# Substitutions in a nanobody against a cupin domain-containing protein

The target was a cupin domain-containing protein from Bacteroidota.

Target sequence: MISKKIIYGCEGRGDAGIPYLTRYTLIQRKTWQLCLHVFHRSDHPDFHDHPWNFWTLVLWRGYIERLPGGKSRRIWPGMLLYRPATHAHWVQLHPIYDRNTQDRAKIGKRLGERTAVTLCLMGRRRRVWGFFTEGSWVTWYNYFIKKGCL

Starting nanobody (numbered sequentially, like the target): QVQLQESGGGLVQAGGSLRLSCAASGGISDNYLTGWFRQAPGKEREFVAASDGLSGSTYYADSVRGRFTISRDNAKNTVYLEMNSLKPEDTAVYYCAAADEYGSYPYLPSSDLFWGQGTQVTVSS

Predicted structure:
């Protein structure tokens, strides 16, 4: 059975009630899961890793994958990517700018972000994931406690 | 939807022991990371221990390592926290929590994290 979940922000980050990601779980098994992800906003720019190894097939619009060390990659629709659980990144959606205004103060003004859609195949859960902040790795639960989100 | 109910809290003297239980209605999937958090008055919530249902791995805060033991009984949909050598600084409301980490990734746990109502543990000197 297909299930739907909307993942929101939190009050400690200032984005409570704002959708971040819609997940459709298409197939769920004990050791793997296939999901369709609709990204409404970029990840928070703290790098995170993952609890499982995964494949991502980019279906719509694509995104910029931000990497430690100031590196980035442009990820296009149709690309199929494998990432190990220890892969650290954050996903940045492409910005939308105001290009049609007659108001000179609004030329180039950022209006939002372009929705991206991916298909994600996740392997078995093999570790607790977390965030890289202030020069160290912090579990997701301690990170969110510190942010005031738990 | 998973609902969690803690039990086993109470008053105990320093050096004593307690066993907390967390019963889950609706079942605990092996995919859940389940565990315990605590909050003392006037302090921020603190991670205590977690158990990974698939791997059997356990995780502990440094303040409790060696004194507390987390375990699971999947047949009973129950997670236990055995607390030994209790100290007054262990006094807190203890909350059971469960996270579907497939659902929590990559962002926020709030819609994918289920909390119990808490059970008071008081350690007297």
């Amino acid at each position: 059975m297909i299930s739907k979940k909307i993942i929101y922000g939190c009050e400690g980050r200032g984005d409570a009630g704002i959708p971040y990601l819609t997940r459709y779980t298409l197939i769920q098994r004990k050791t793997w899961q296939l999901c369709l992800h609709v990204f409404h906003r970029s990840d928070h720019p703290d790098f995170h890793d993952h609890p499982w190894n995964f494949w991502t097939l980019v279906l719509w619009r694509g995104y910029i994958e931000r990497l430690p060390g100031g590196k980035s990659r442009r990820i296009w629709p149709g690309m199929l990517l494998y990432r190990p659980a220890t892969h650290a990144h954050w996903v940045q959606l492409h910005p939308i700018y105001d290009r049609n205004t007659q108001d000179r103060a609004k030329i180039g003004k950022r209006l939002g972000e372009r929705t991206a859609v991916t298909l994600c195949l996740m392997g078995r859960r093999r570790r607790v994931w977390g965030f890289f902040t202030e020069g160290s790795w912090v579990t997701w639960y301690n990170y969110f406690i510190k942010k005031g989100c738990l | 939807q998973v609902q969690l109910q803690e039990s086993g809290g109470g008053l105990v003297q320093a050096g004593g022991s307690l066993r907390l239980s967390c019963a889950a209605s609706g079942g605990i999937s092996d995919n859940y990371l389940t565990g315990w958090f605590r909050q003392a008055p006037g302090k921020e919530r603190e991670f205590v221990a977690a158990s990974d249902g698939l791997s059997g791995s356990t995780y502990y805060a440094d303040s409790v390592r060696g004194r507390f033991t987390i375990s699971r009984d999947n047949a009973k949909n129950t997670v236990y926290l055995e607390m030994n050598s209790l100290k007054p600084e262990d006094t807190a409301v203890y909350y059971c929590a469960a996270a579907d980490e497939y659902g929590s990734y990559p962002y926020l746990p709030s819609s994918d994290l289920f909390w119990g109502q808490g059970t008071q543990v008081t350690v007297s000197s």

All structures and effects described here were computed, and binding was never measured.

## Step 1: leucine in place of Ser55

The first substitution put leucine in place of the nanobody's Ser55, a CDR2 residue with no steady target contact. The modelled interface improved, and this variant became the reference, the design on which later steps were built and judged. Leu55 lay against the target's Arg126 and Arg127, probably using the nonpolar stems of arginines that serine was too short to reach.

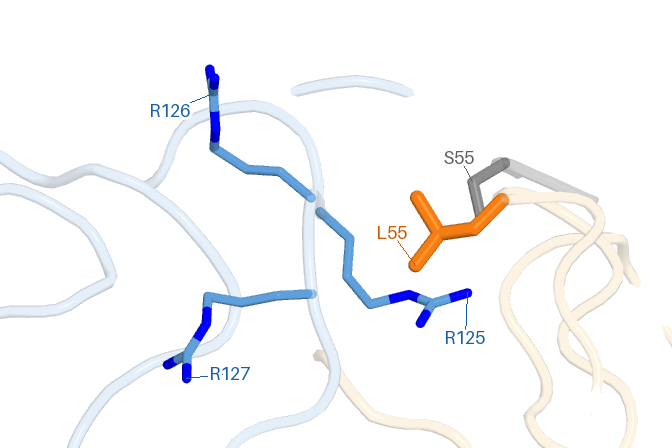
Leucine in place of Ser55 near target Arg125, Arg126 and Arg127, with the old side chain gray, the new one orange and target residues blue. Throughout, dashed lines are the polar contacts of just the one model drawn; the text counts only contacts that most of the models share.

## Step 2: phenylalanine in place of Leu54, proline in place of Tyr102

Leu54 in CDR2 rested on the target's Arg125, while Tyr102 in CDR3 touched target Gln33 and Trp52 and hydrogen-bonded to the Gly123 backbone. The pair was predicted to weaken binding greatly and was discarded. The nanobody shifted, with Phe54 against target Arg125 and Arg126, and Pro102 against Trp129 and Trp140. Proline lacks tyrosine's reach and hydroxyl, a plausible cause, although phenylalanine may have contributed.

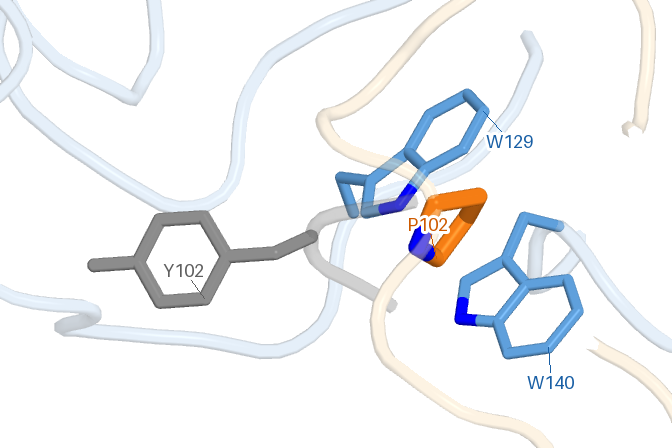
Proline in place of Tyr102 near target Trp129 and Trp140, with the old binder laid onto the new pose.

## Step 3: leucine in place of Ser104, threonine in place of Tyr105

In CDR3, Ser104 only grazed the target's Arg23 and Trp129. Tyr105 lay on target Trp52, and its backbone hydrogen-bonded to Arg23. Together the substitutions were computed to be favorable, giving a new reference. Leu104 settled against target Trp129 and Trp140, and Thr105 against Tyr20. Covering tryptophan rings with a hydrophobic side chain may explain the gain, but neither substitution was tested alone.

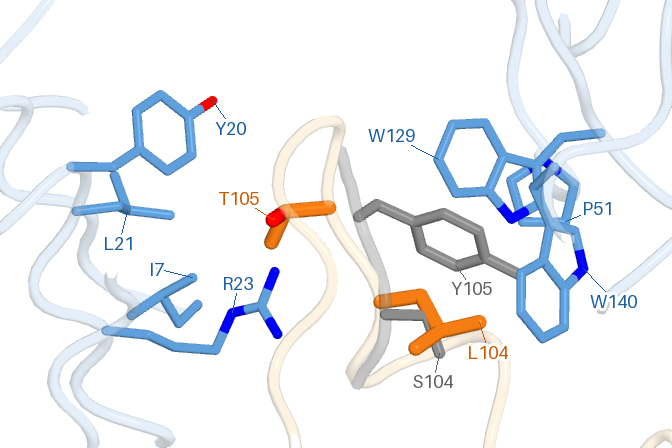
Leucine in place of Ser104 and threonine in place of Tyr105, near target Tyr20, Arg23, Trp129 and Trp140.

## Step 4: arginine in place of Glu101, phenylalanine in place of Leu104

Glu101 in CDR3 formed a salt bridge with the target's Arg125 and a hydrogen bond with Trp140, beside the tryptophan contacts of Leu104. The modelled interface deteriorated sharply, so the reference stood. Arg101 merely brushed target Lys30 and Arg125, while Phe104 left Trp140 and extended toward His48, His50, Pro51 and Trp52. Reversing a charge beside basic residues was the likelier, though unproven, culprit.

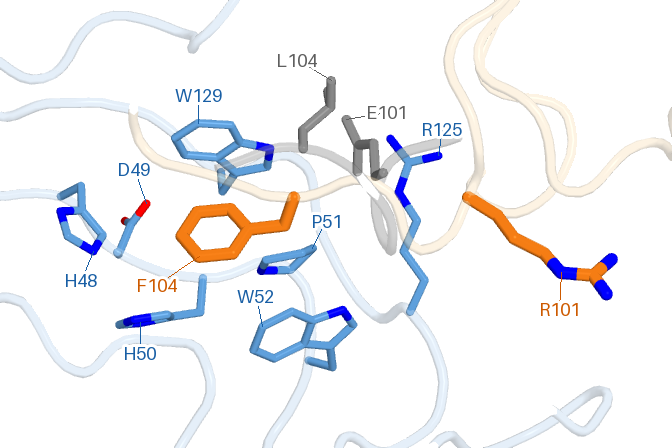
Arginine in place of Glu101 and phenylalanine in place of Leu104, near target His48, Trp52, Arg125 and Trp129.

## Step 5: tyrosine in place of Asp52, leucine in place of Pro106, tyrosine in place of Pro109

The nanobody's Asp52, in CDR2, was salt-bridged to target Arg125. In CDR3, Pro106 touched target Tyr20, His48 and Phe131, and Pro109 touched Ile7. This combination was computed to be highly unfavorable and was dropped. The variant could not be placed reliably on the target, leaving its contacts unknown. Losing both a charge pair and the stiffness of the prolines might have been responsible.

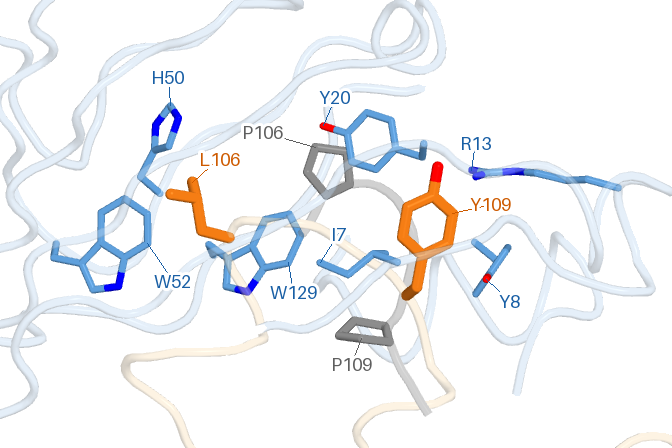
Leucine in place of Pro106 and tyrosine in place of Pro109 near target Ile7, Tyr20 and His50, with the variant laid onto the earlier pose.

## Step 6: valine in place of Leu113

Leu113, late in CDR3, leaned on the target's Trp140. With valine there, predicted binding was essentially unchanged, and leucine was retained. Val113 touched the same ring, suggesting that a shorter aliphatic side chain sufficed.

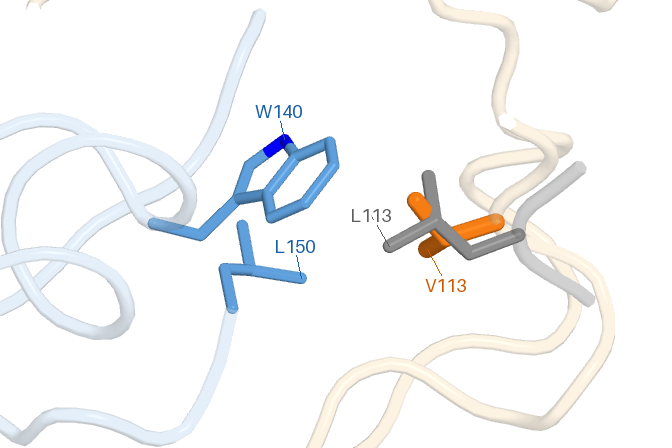
Valine in place of Leu113, near target Trp140 and Leu150.

## Step 7: alanine in place of Tyr32, asparagine in place of Asp52 and of Leu104

Tyr32 in CDR1 had only marginal contact with the target's Arg125, the salt-bridge partner of Asp52, and Leu104 covered target Trp129 and Trp140. These substitutions were predicted to impair binding severely and were rejected. No trustworthy binding geometry emerged. Asparagine removed the charge at position 52 and the hydrophobicity at 104, and either loss could have mattered.

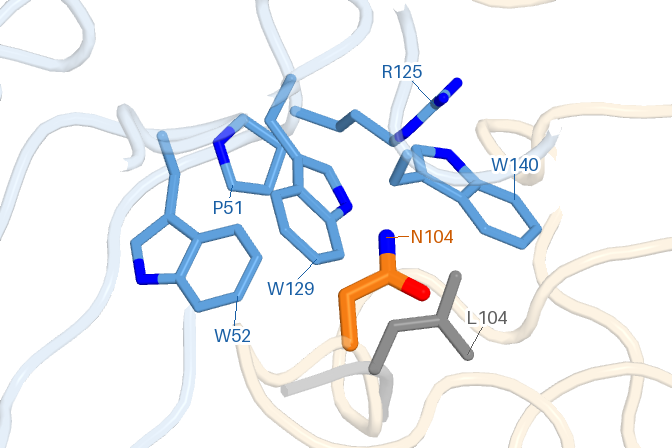
Asparagine in place of Leu104, near target Trp129 and Trp140.

## Step 8: tyrosine in place of Leu55

Leu55 lay along the target's Arg126 and Arg127. The modelled interface deteriorated with tyrosine, so leucine stayed. Tyr55 instead contacted target Arg124 and Arg125, hydrogen-bonding to the latter's backbone, while the nanobody's Leu54 lost its hold on Arg125. The ring apparently displaced more useful packing than its hydrogen bond repaid.

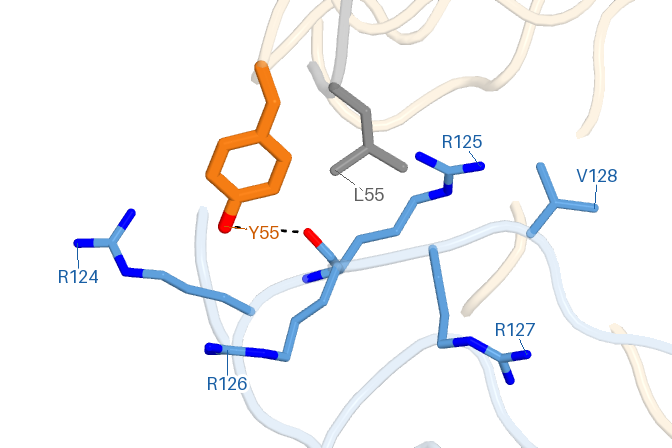
Tyrosine in place of Leu55, beside target Arg124 to Val128.

## Step 9: alanine in place of Gly103

The backbone of Gly103 in CDR3 hydrogen-bonded to the target's Arg23. Alanine was computed to be neutral and was not adopted. The bond persisted, and the methyl group evidently fitted without finding a partner.

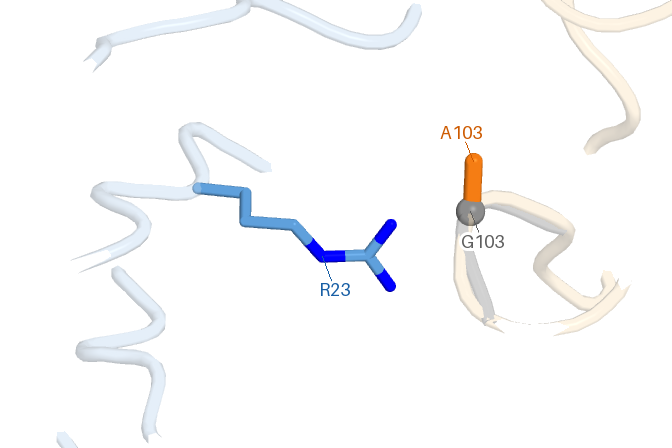
Alanine in place of Gly103, beside target Arg23.

## Step 10: isoleucine in place of Leu108

Leu108 in CDR3 nestled against the target's Trp140, Phe144 and Leu150. Its isomer made little difference to predicted binding, and the reference was kept. Ile108 touched target Cys10 instead, perhaps exchanging one nonpolar contact surface for a comparable one.

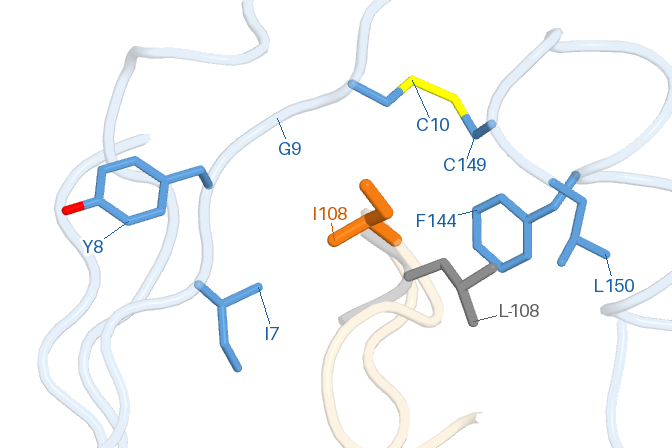
Isoleucine in place of Leu108, near target Cys10, Phe144 and Leu150.

## Step 11: phenylalanine in place of Leu33, isoleucine in place of Leu54, aspartate in place of Tyr102

Leu33 in CDR1 touched the target's Val128, Trp140 and Tyr141, and Leu54 touched Arg125. Tyr102 fitted among target Gln33, Trp52, Met122 and Arg125, hydrogen-bonding to the Thr31 and Gly123 backbones. The set was predicted to weaken binding markedly and was abandoned. Phe33 and Ile54 preserved most of the earlier contacts, but Asp102 made only a hydrogen bond to target Gln33. A short, charged side chain probably could not fill the space left by the ring.

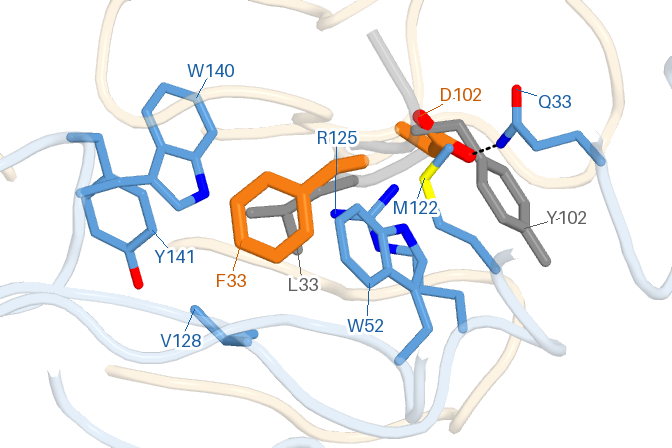
Aspartate in place of Tyr102 and phenylalanine in place of Leu33, near target Gln33, Trp52, Trp140 and Tyr141.

## Step 12: asparagine in place of Pro106

Pro106 sat against the target's Tyr20, His48 and Phe131. The modelled interface held about level with asparagine, and proline remained. Asn106 hydrogen-bonded to target Arg13 and His48 and to the His44 and Asp46 backbones. These bonds may only have offset the lost packing and the cost of stripping water from polar groups.

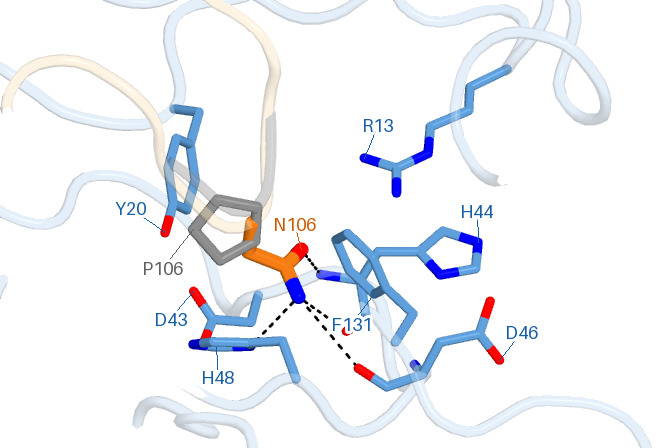
Asparagine in place of Pro106, near target Arg13, His44, Asp46 and His48.

## Step 13: tyrosine in place of Asn31

Asn31 in CDR1 hydrogen-bonded to the target's Lys30 backbone and, through its own backbone, to Arg125. The substitution was computed to be neither favorable nor unfavorable and was set aside. Tyr31 kept the Arg125 bond and rested on Lys30, seemingly an even trade.

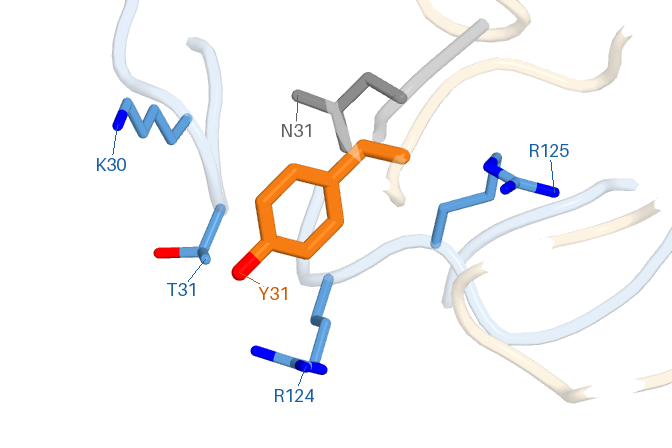
Tyrosine in place of Asn31, near target Lys30 and Arg125.

## Step 14: phenylalanine in place of Leu33

Leu33, which touched the target's Val128, Trp140 and Tyr141, was now changed alone. Predicted binding scarcely moved, and the reference stood. Phe33 gave up Val128 but kept the aromatic partners. This tolerance suggested that the loss in step 11 arose from the other substitutions.

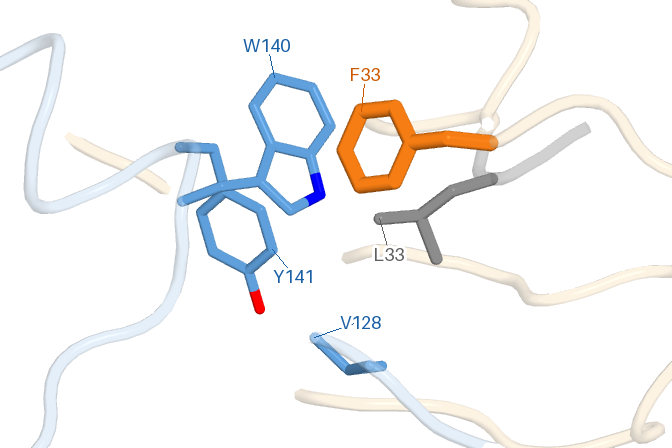
Phenylalanine in place of Leu33, near target Val128, Trp140 and Tyr141.

## Step 15: alanine in place of Asp100, glutamate in place of Tyr102

Asp100 in CDR3 just reached the target's Gln28, while Tyr102 occupied its site beside target Gln33, Trp52 and Met122. The modelled interface deteriorated greatly, and neither substitution was kept. Ala100 had no lasting contact, and Glu102 retained only a backbone bond to target Arg23. As in steps 2 and 11, losing the ring was the likely cause, though it was never isolated.

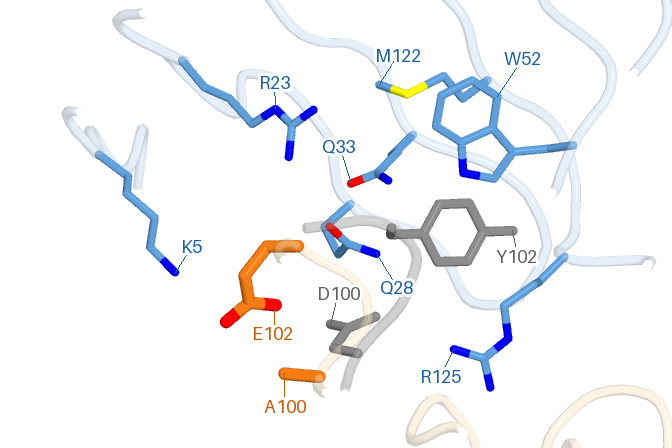
Alanine in place of Asp100 and glutamate in place of Tyr102, near target Arg23, Gln28, Gln33 and Trp52.

## Step 16: tryptophan in place of Tyr102, glutamate in place of Tyr107, serine in place of Pro109

All these positions lay in CDR3. Tyr102 sat beside the target's Gln33, Trp52 and Met122, Tyr107 touched Tyr20, Arg41, Asp43 and His44, and Pro109 touched Ile7. The combination was predicted to strengthen binding greatly and became the reference.

Trp102 spread across target Gln28, Thr31, Trp32, Gln33 and Trp52, still bonding to the Gly123 backbone. Glu107 formed salt bridges with target Arg13 and Arg41, despite lying near the like-charged Asp15. Ser109 touched target Cys10, and the neighboring Ser110 gained a backbone-to-backbone hydrogen bond with target Cys149. A broader ring, complementary charge and a freer loop could each have helped.

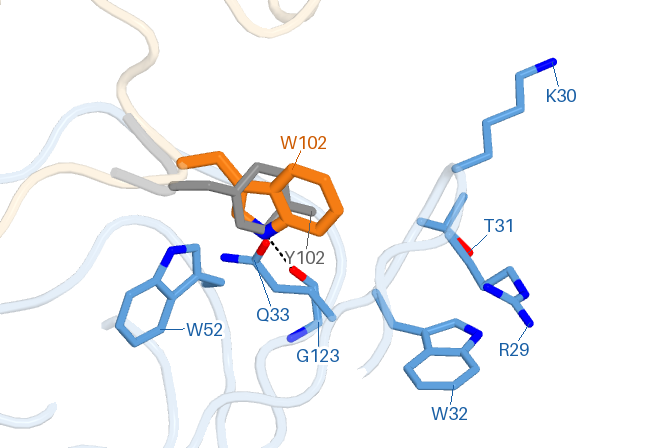
Tryptophan in place of Tyr102, near target Thr31, Trp32, Gln33, Trp52 and Gly123.

## Step 17: tryptophan in place of Tyr32, glutamate in place of Asp52

The nanobody's Tyr32 skimmed target Arg125, and its Asp52 paired with that arginine. The substitutions were computed to be strongly unfavorable and were discarded. Glu52 kept the salt bridge and Trp32 made no steady contact, but the nanobody's Asp30 and Asn31 lost their backbone bonds to Arg125. Either larger side chain may have disturbed the fit around this arginine, so preserving charge was not enough.

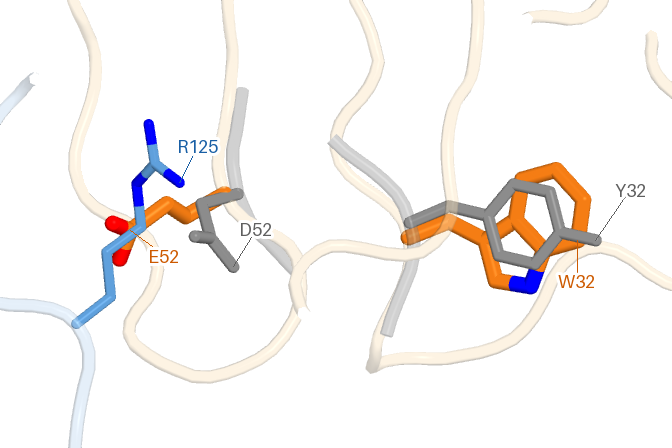
Tryptophan in place of Tyr32 and glutamate in place of Asp52 near target Arg125, with the old binder laid onto the new pose.

## Step 18: tyrosine in place of Trp102, asparagine in place of Glu107

Trp102 filled the site by the target's Trp32, Gln33 and Trp52, and Glu107 bridged Arg13 and Arg41. The modelled interface was about as good as before, and the reference was retained. Tyr102 occupied much the same site, while Asn107 hydrogen-bonded to target Arg13 and still touched Tyr20. Neither tryptophan nor the salt bridges therefore seemed essential. The gain in step 16 may have owed more to Ser109 or to removing Tyr107.

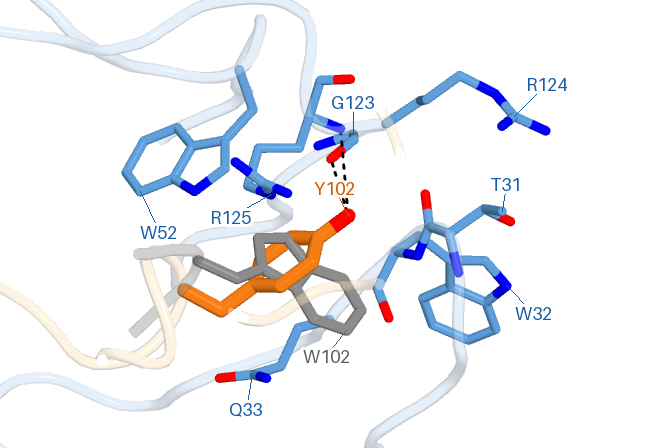
Tyrosine in place of Trp102, near target Thr31, Trp32, Gln33, Trp52 and Gly123.

## The resulting design

The best design came from step 16 and carried the substitutions Leu55, Trp102, Leu104, Thr105, Glu107 and Ser109. Its interface was modelled with confidence, and it was predicted to bind far better than the starting nanobody.

Final sequence: QVQLQESGGGLVQAGGSLRLSCAASGGISDNYLTGWFRQAPGKEREFVAASDGLLGSTYYADSVRGRFTISRDNAKNTVYLEMNSLKPEDTAVYYCAAADEWGLTPELSSSDLFWGQGTQVTVSS

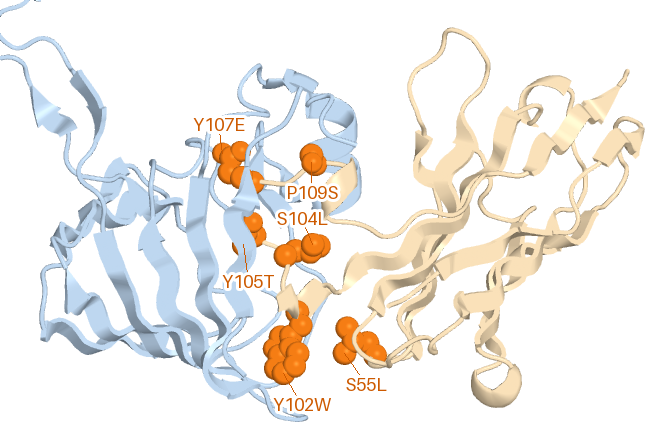
The final complex, with the target pale blue, the binder pale orange and side chains that differ from the start as orange spheres.

## What the predictions favored

The predictions favored acidic binder residues, Asp52 and Glu101, around target Arg125, and an aromatic ring at binder position 102 beside target Gln33 and Trp52. The target's hydrophobic surface at Trp129, Trp140, Tyr141 and Phe144 suited nonpolar side chains at binder positions 33, 104, 108 and 113, with framework Phe37 and Phe47 against Tyr141. Leucine at 55, along target Arg126 and Arg127, outperformed both serine and tyrosine. The best-performing loops combined glutamate or asparagine at 107, facing target Arg13, with serine at 109.

The changes to avoid were tyrosine at 55 and, on the less certain evidence of combined substitutions, proline or an acid at 102, arginine at 101, and replacement of Asp52 or Leu104. Additional hydrogen bonds that came at the expense of packing brought no predicted benefit at positions 55 and 106.